Dihydroneopterin aldolase and a helical minibinder: a round-by-round look at the interface

The surface in question is a mixed patch on bacterial dihydroneopterin aldolase, an enzyme of folate biosynthesis. The patch combines exposed tryptophans and a leucine with charged side chains of both signs, and it is bordered by a loop rich in glycine and proline. The binder is a 64-residue helical minibinder that covers this patch with its first two helices. Everything below, structures and outcomes alike, came out of a predictive model; none of it was measured at the bench.

Target sequence: MDKIFLRELKVETIIGFWEWERRLKQVVSIDLEIGTDARIAAACDGIAGTLNYEQLAKRLLEFVGESKYQMVETLATAVGRIVVAEFGAPWVKVSVAKPGAIPKAREVGVVIERTAADYA
Starting design: GERERAIRALVAVMREYKELMEKIAEGMTNEDEEEAASMFSTMRNLAKFIDDEEVVRLLEEVEQ

Backbone model:
């Protein structure tokens, strides 16, 4: 399966269950891998044959930046819904990382995989 | 704007961290210690992104 990817999309958001986390935006890092057929875009050499990843990035910056989830799992699930349901992706792999949340760990996060059937 | 609100929020959390550390000195629970460690680690990471003199000074103060 061919994949489009977006790596290290940094977004300031409210994330976490501690009371102080509800009042302080933290920077999360989002990685996406999105199923595609690169032959379609290559056949026309045009944007009509591929997912509009610029529009997707803008949508995610807005959505995640306004979100206030406690758990990275919930945030990742919501991001996957946007990619599959709004952008028509057949499959997505979403990683959401929260740096600094665990002392001595660089980051902690979640990786999920989703298809259209997961949101039907 | 947004930078100034981010600085104020971080400064407020740093002050709350200092209060929590006083509670730890008074014989707090294990959960309070875990919360304090998470607060400090998060504050330190955010200070790198904001790069503000007051934030840096307060972080140095709470480290002592």
């Amino acid at each position: 399966m061919d994949k489009i990817f977006l790596r290290e999309l940094k977004v300031e958001t409210i994330i976490g269950f501690w009371e102080w986390e509800r009042r302080l935006k933290q920077v999360v890092s989002i990685d996406l891998e999105i199923g595609t057929d690169a032959r379609i875009a290559a056949a026309c050499d045009g944007i009509a044959g591929t997912l509009n990843y610029e529009q997707l990035a803008k949508r995610l910056l807005e959505f995640v930046g306004e979100s206030k989830y406690q758990m990275v799992e919930t945030l990742a699930t919501a991001v996957g819904r946007i990619v599959v349901a709004e952008f028509g992706a057949p499959w997505v792999k979403v990683s959401v990382a929260k740096p600094g949340a665990i002392p001595k760990a660089r980051e902690v996060g979640v990786v999920i995989e989703r298809t259209a059937a997961d949101y039907a | 704007g947004e930078r100034e609100r981010a600085i104020r929020a971080l400064v407020a959390v740093m002050r709350e961290y200092k209060e929590l550390m006083e509670k730890i000195a008074e014989g707090m629970t294990n959960e309070d210690e875990e919360e304090a460690a998470s607060m400090f680690s998060t504050m330190r990471n955010l200070a790198k992104f904001i790069d503000d003199e007051e934030v840096v000074r307060l972080l140095e103060e709470v480290e002592q």

On the target, W18, L24, K25 and G100 to P103 lie in loops, E19, W20 and R23 in helices, and K10, E12, Q26, V27 and P99 in strands. In the starting model, helix 1 of the binder placed L10 and V13 against target L24, with V13 also touching W20, while E16 formed a salt bridge with R23. On helix 2, E35, M39 and T42 lay along the tryptophans, S38 and S41 hydrogen-bonded to the backbone of A101 and G100, L46 covered L24 and Q26, and F49 met V27. Each round below was compared with the reference, meaning the best design up to that point.

1. Should the binder carry A9M+L10F+N45K, its affinity for the target was predicted to fall, and by a large margin. In the reference, L10 on helix 1 rested against target L24, A9 only grazed R23 and L24, and N45 on helix 2 grazed P99 and G100. The model did not settle on a binding pose for the variant, so its new contacts can't be read. One possible reason is that the two larger side chains on helix 1 crowded the L24 area, but the three substitutions were not separated. The reference stayed as it was.

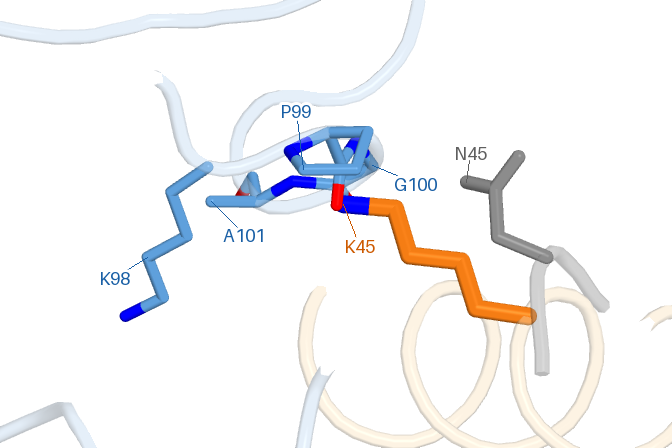
N45K modelled onto the earlier design's pose, with the old side chain in gray, the new one in orange and target residues K98, P99, G100 and A101 in blue. Only one of the repeated predictions is pictured each time, with dashes for its possible hydrogen bonds; the text goes by what most predictions agree on, which may be fewer bonds.

2. As a result of I50Y, predicted affinity toward the target was gained. I50, near the end of helix 2, had no steady contact with the target. Y50 lay against target E12 and hydrogen-bonded to it. The likely reason is that a large, polar aromatic side chain reached an acidic residue that isoleucine could not engage. This was a single substitution, so the gain belongs to it. I50Y was carried forward into the reference.

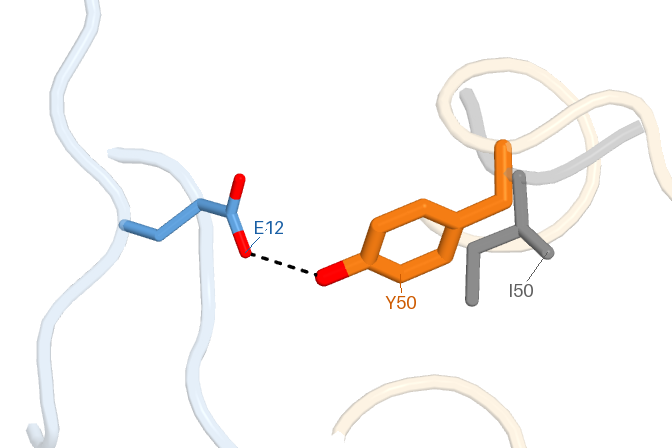
I50Y beside target residue E12.

3. As long as S41T+N45T+F49L was included, the binder was predicted to track the reference closely. All three sit on helix 2. S41 had hydrogen-bonded to the backbone of G100 and touched P103; T41 lost that bond but lay against A101, I102 and P103. T45 gave up N45's contact with P99 for a hydrogen bond to the backbone of G100. L49 kept only a light touch on E12 and V27, where F49 had been firmly seated, and Y50 lost its contacts with E12. Gains and losses may simply have offset each other. The reference was unchanged.

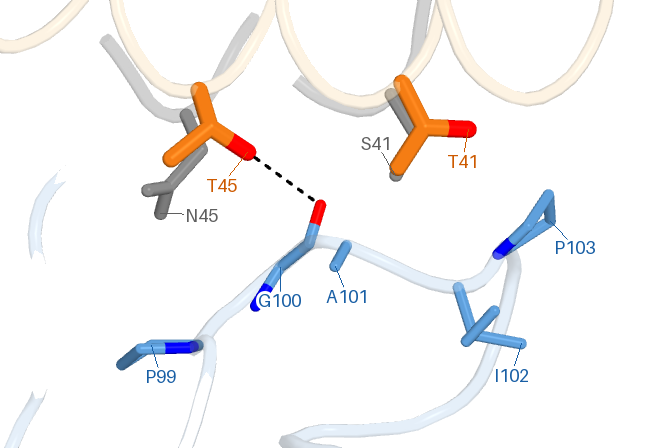
S41T and N45T beside target residues P99, G100, A101, I102 and P103.

4. Should the binder carry E2D+A6V+E35L, its affinity for the target was predicted to fall. On helix 1, E2 had formed a salt bridge with target K25, and the shorter D2 made no steady contact. V6 grazed E12 and L24 just as A6 had. On helix 2, E35 had touched both W18 and W20, while L35 kept only W18. A9 gained contact with L24, but the binder's E31 lost W18 and F49 lost E12. The missing charge pair with K25 is a plausible contributor, though nothing here isolates it. The reference stayed in place.

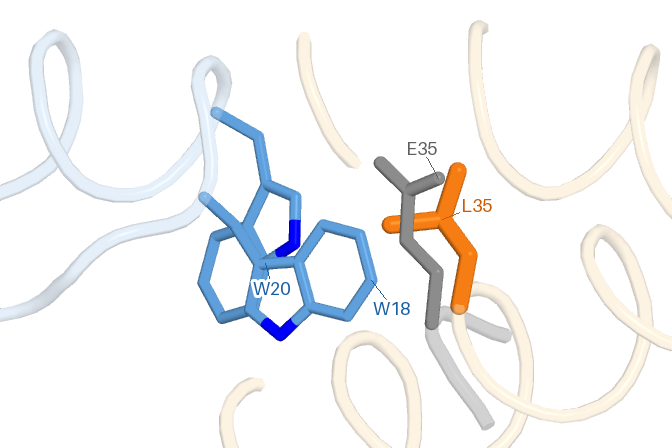
E35L beside target residues W18 and W20.

5. As a result of A6Y+E16Q+F49M, predicted affinity toward the target was lost, and heavily. A6 had only skimmed E12 and L24. E16, in the middle of helix 1, held a salt bridge with target R23 despite sitting near the like-charged E19. F49 rested on E12 and V27. No trustworthy pose came back for the variant. Glutamine is neutral and can't form a salt bridge with R23, which may be part of the reason, but the other two substitutions could matter as much. The reference was kept.

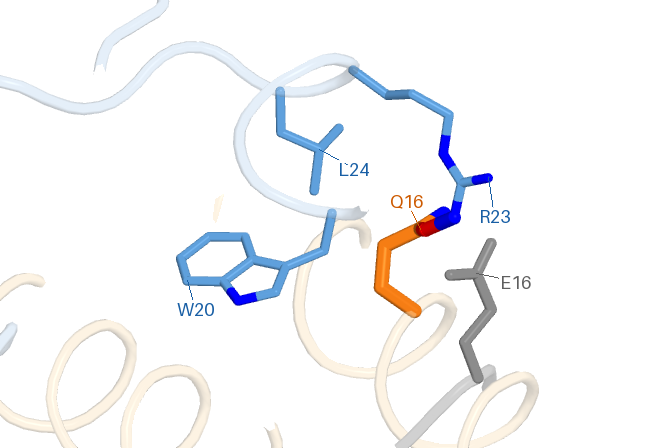
E16Q beside target residues W20, R23 and L24.

6. As long as S38A was included, the binder was predicted to track the reference closely. S38, on helix 2, was by now only lightly in contact with W18, W20 and A101. A38 touched the same three residues just as lightly and added a slight contact with P103. Since the serine was no longer making a hydrogen bond in the reference, removing its hydroxyl probably cost little. The substitution was not carried forward.

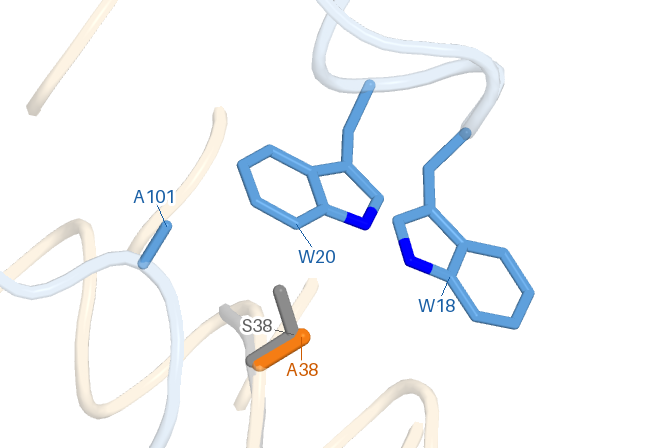
S38A beside target residues W18, W20 and A101.

7. Should the binder carry A9S+F49K+Y50H, its affinity for the target was predicted to fall sharply. A9 had a faint contact with R23 and L24, F49 lay on E12 and V27, and Y50 both touched and hydrogen-bonded to E12. The model gave no reliable pose for the variant. Lysine puts a charge where a greasy aromatic had met V27, a reasonable suspect, but the histidine and serine can't be cleared. The reference did not change.

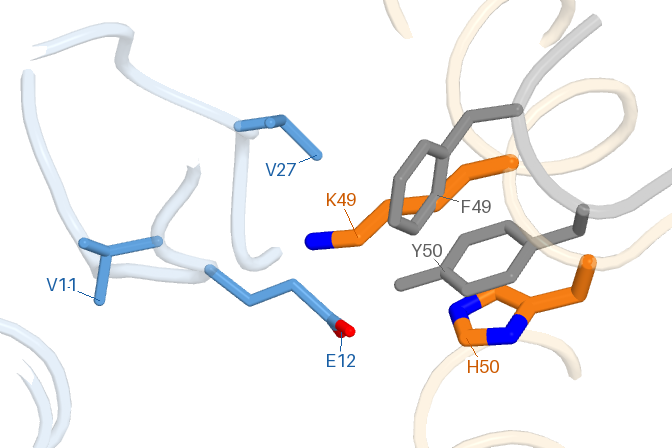
F49K and Y50H modelled onto the earlier design's pose, beside target residues V11, E12 and V27.

8. As a result of E16V+N45K, predicted affinity toward the target was lost by a wide margin. E16 had been paired with target R23, and N45 had rested on P99. Again the model could not place the variant with confidence. Valine has no charge to offer R23, which would fit the drop, although N45K was present too and the two were not tested apart. The reference held.

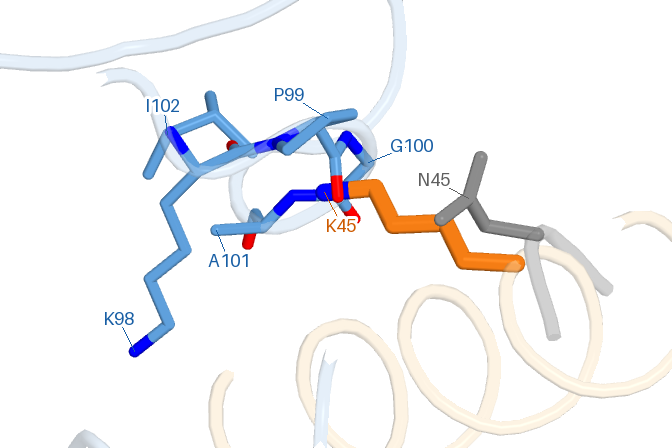
N45K modelled onto the earlier design's pose, beside target residues K98, P99, G100, A101 and I102.

9. As long as A37L+N45Y was included, the binder was predicted to outbind the reference. L37, on helix 2, grazed P103 no more than A37 had. The visible change was at position 45, where contact with P99 alone became contact with V27, P99 and G100. The broad aromatic ring of tyrosine probably covered more of this surface than asparagine could. E31 lost its contact with W18, and E16 was no longer close to E19. Y45 is the likelier source of the gain, but L37 came with it. Both were carried forward.

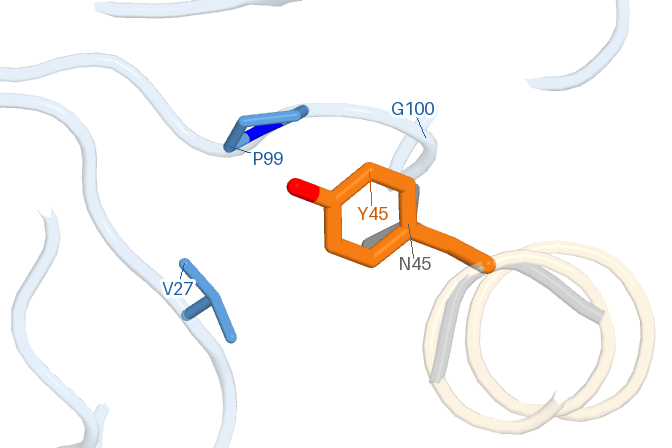
N45Y beside target residues V27, P99 and G100.

10. Should the binder carry A9N+A12E+F40H, its affinity for the target was predicted to rise. On helix 1, N9 hydrogen-bonded to the backbone of target R23, where A9 had made only slight contact. E12 of the binder, previously an alanine without steady contact, now skimmed R23. H40, like F40 before it, touched nothing steadily. The new polar contacts around R23 offer a sensible explanation, but the share of each substitution is unknown. All three joined the reference.

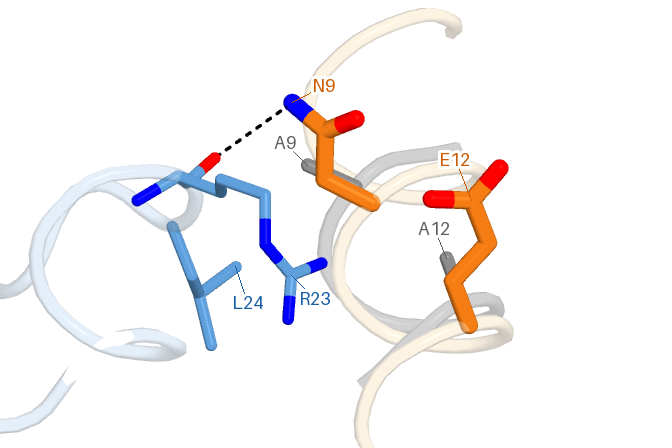
A9N and A12E beside target residues R23 and L24.

11. As a result of S38A+L59A, predicted affinity toward the target was lost. A38 kept the same light contacts with W18, W20 and A101 that S38 had. L59, on helix 3, had no steady contact with the target before or after. The contacts therefore don't explain the drop. S38A alone had been neutral in an earlier reference, which points suspicion at L59A, perhaps through the binder's own packing, but that is only a guess. The reference stayed.

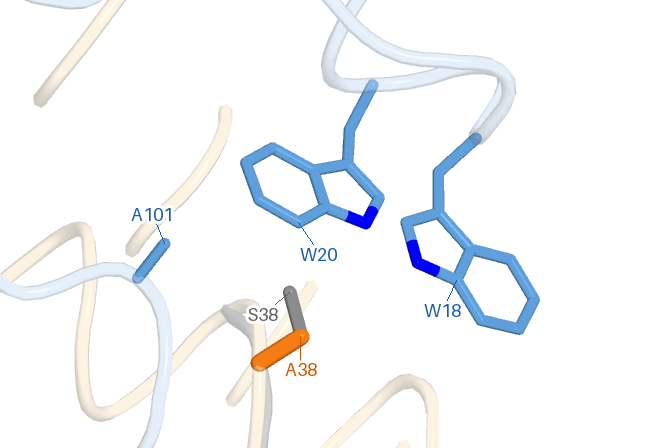
S38A beside target residues W18, W20 and A101.

12. As long as E16G+L37I+Y45R was included, the binder was predicted to underperform the reference by a large margin. G16 made no steady contact, so the salt bridge with target R23 was gone. I37 pressed more firmly on P103. R45 hydrogen-bonded to Q26 and to the backbone of P99 and still lay on P99 and G100, but it lost V27. The missing charge pair at R23 is a likely contributor, though not a proven one. The reference remained.

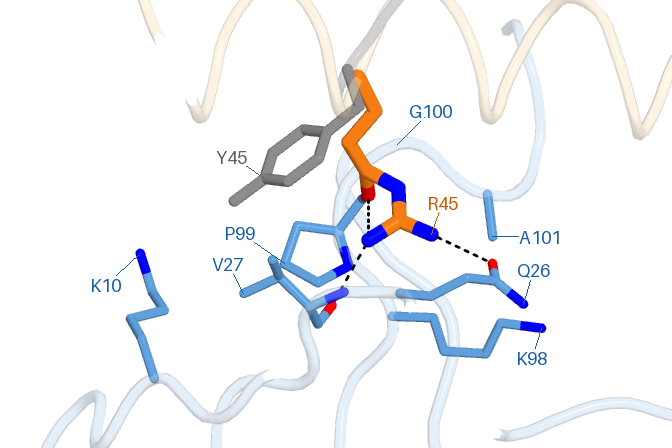
Y45R beside target residues K10, Q26, V27, K98, P99, G100 and A101.

13. Should the binder carry L46V, its affinity for the target was predicted to fall steeply. L46, on helix 2, had rested against target L24. V46 lost that contact and only brushed K25 and Q26. Valine is shorter than leucine, and the likely reason is that it no longer filled the space beside L24. With nothing else altered, the loss can be assigned to this position. The reference kept its leucine.

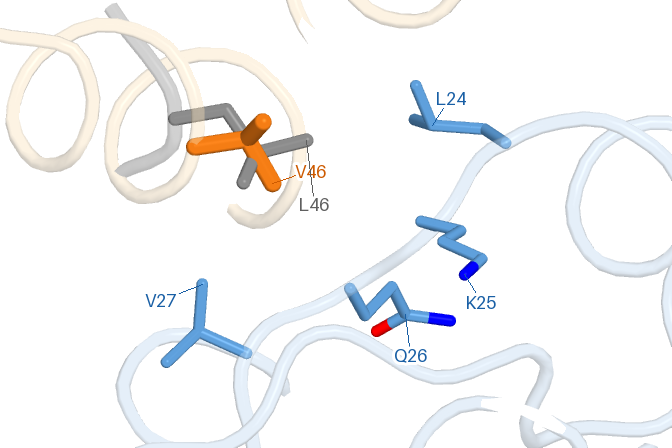
L46V beside target residues L24, K25, Q26 and V27.

14. As a result of F49A, predicted affinity toward the target was lost. F49 had lain against E12 and V27, near the end of helix 2. A49 made no steady contact with the target. Alanine is probably just too small to cover this spot. This too was a single substitution, so the cost is its own. F49 stayed in the reference.

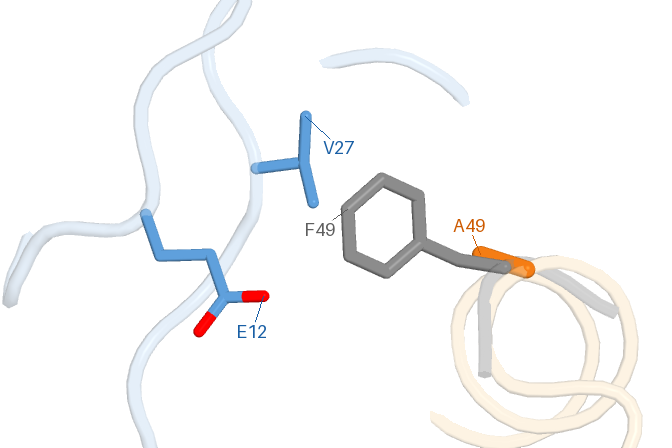
F49A beside target residues E12 and V27.

15. As long as E16Y+Y45R+L46Y was included, the binder was predicted to underperform the reference by far. The three positions had supplied the salt bridge with R23, the cover over V27, P99 and G100, and the contact with L24. The model returned no dependable pose. Tyrosine at 16 has no negative charge to pair with R23, which may have contributed, but three established contacts were altered at once and can't be told apart. The reference was retained.

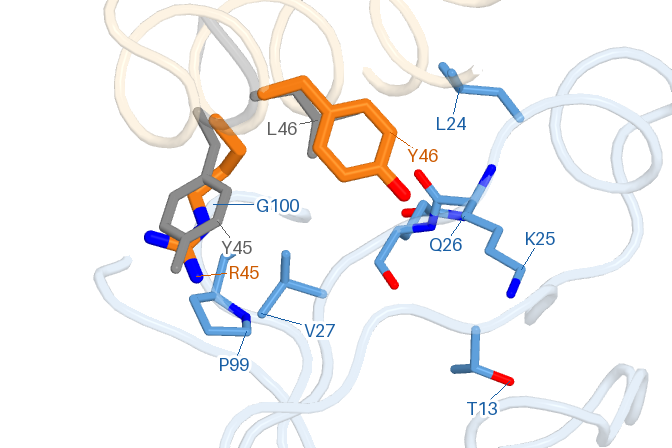
Y45R and L46Y modelled onto the earlier design's pose, beside target residues T13, L24, K25, Q26, V27, P99 and G100.

16. Should the binder carry S38L+Y45M+Y50R, its affinity for the target was predicted to fall a long way. L38 lay on W20 and A101, and R50 formed a salt bridge with target E12. The binder's own E12 also paired with R23, L37 reached P103 and F49 reached K10. Against that, M45 only grazed V27 and P99, and S41 lost P103. The weaker cover at 45 may have hurt, but the contacts as a whole don't account for so large a drop. The reference was unchanged.

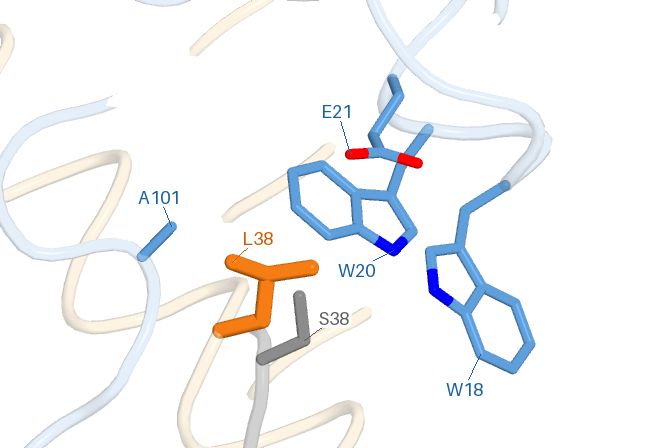
S38L beside target residues W18, W20, E21 and A101.

17. As a result of S38G, predicted affinity toward the target was neither gained nor lost. G38 kept a slight contact with W20 and A101 and dropped the one with W18, while E16 was no longer close to E19. S38 had been contributing only light contact, so losing its side chain probably mattered little. The reference kept S38.

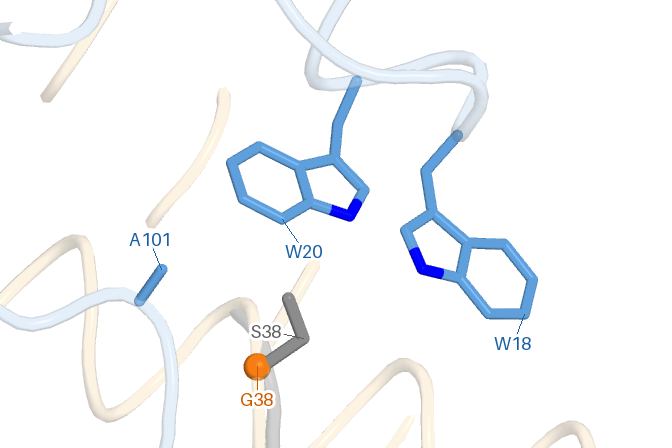
S38G beside target residues W18, W20 and A101.

18. As long as A6E+S38A+Y50W was included, the binder was predicted to outbind the reference. E6 lay against target K25 and hydrogen-bonded to its backbone, where A6 had merely grazed L24. A38 now rested on W18. W50 kept the hydrogen bond to E12 but not the broader contact. Elsewhere, E2 paired with K25, R3 paired with E12, and E35 hydrogen-bonded to W20. An added acid beside a lysine is a plausible source of the gain, but the three substitutions were not separated. All three were carried forward.

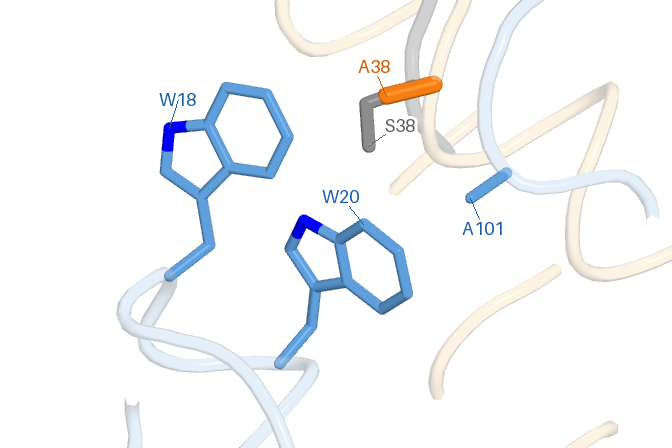
S38A beside target residues W18, W20 and A101.

That last reference is the overall best, predicted to bind far better than the starting design. It carries A6E, A9N, A12E, A37L, S38A, F40H, N45Y and I50W relative to the start.

Final design: GEREREIRNLVEVMREYKELMEKIAEGMTNEDEEEALAMHSTMRYLAKFWDDEEVVRLLEEVEQ

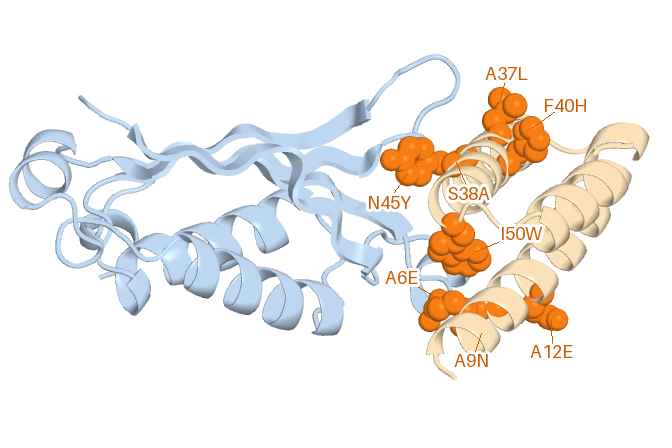
The whole final complex, with the target in pale blue, the binder in pale orange and the side chains that differ from the start as orange spheres.

What does this target want from a binder? The predictions favor a greasy core with matched charges around it. The clearest position is 46, which needs leucine against L24: valine alone was costly. Position 49 needs a large greasy side chain over V27; alanine alone lost affinity, while leucine was tolerated in a mixed round. Position 50 favors an aromatic that can hydrogen-bond to E12. Tyrosine earned that on its own and tryptophan did well in company, whereas histidine and arginine appeared only in losing combinations.

Position 45 seems to want tyrosine across V27, P99 and G100. Lysine, arginine and methionine there all came in groups that fell. At 16, keep glutamate facing R23: glutamine, valine, glycine and tyrosine each coincided with a large loss, though never alone. Glutamates at 2 and 6 suit K25, and asparagine at 9 suits the backbone of R23, again on evidence from mixed rounds.

Position 38 accepts serine, alanine or glycine, so it is a poor place to look for big gains. Avoid trimming the greasy contacts, avoid removing the acid opposite R23, and be wary of residues such as L59 that never touch the target, since altering them may still carry a cost. Finally, a new salt bridge or hydrogen bond in the model did not guarantee a better prediction.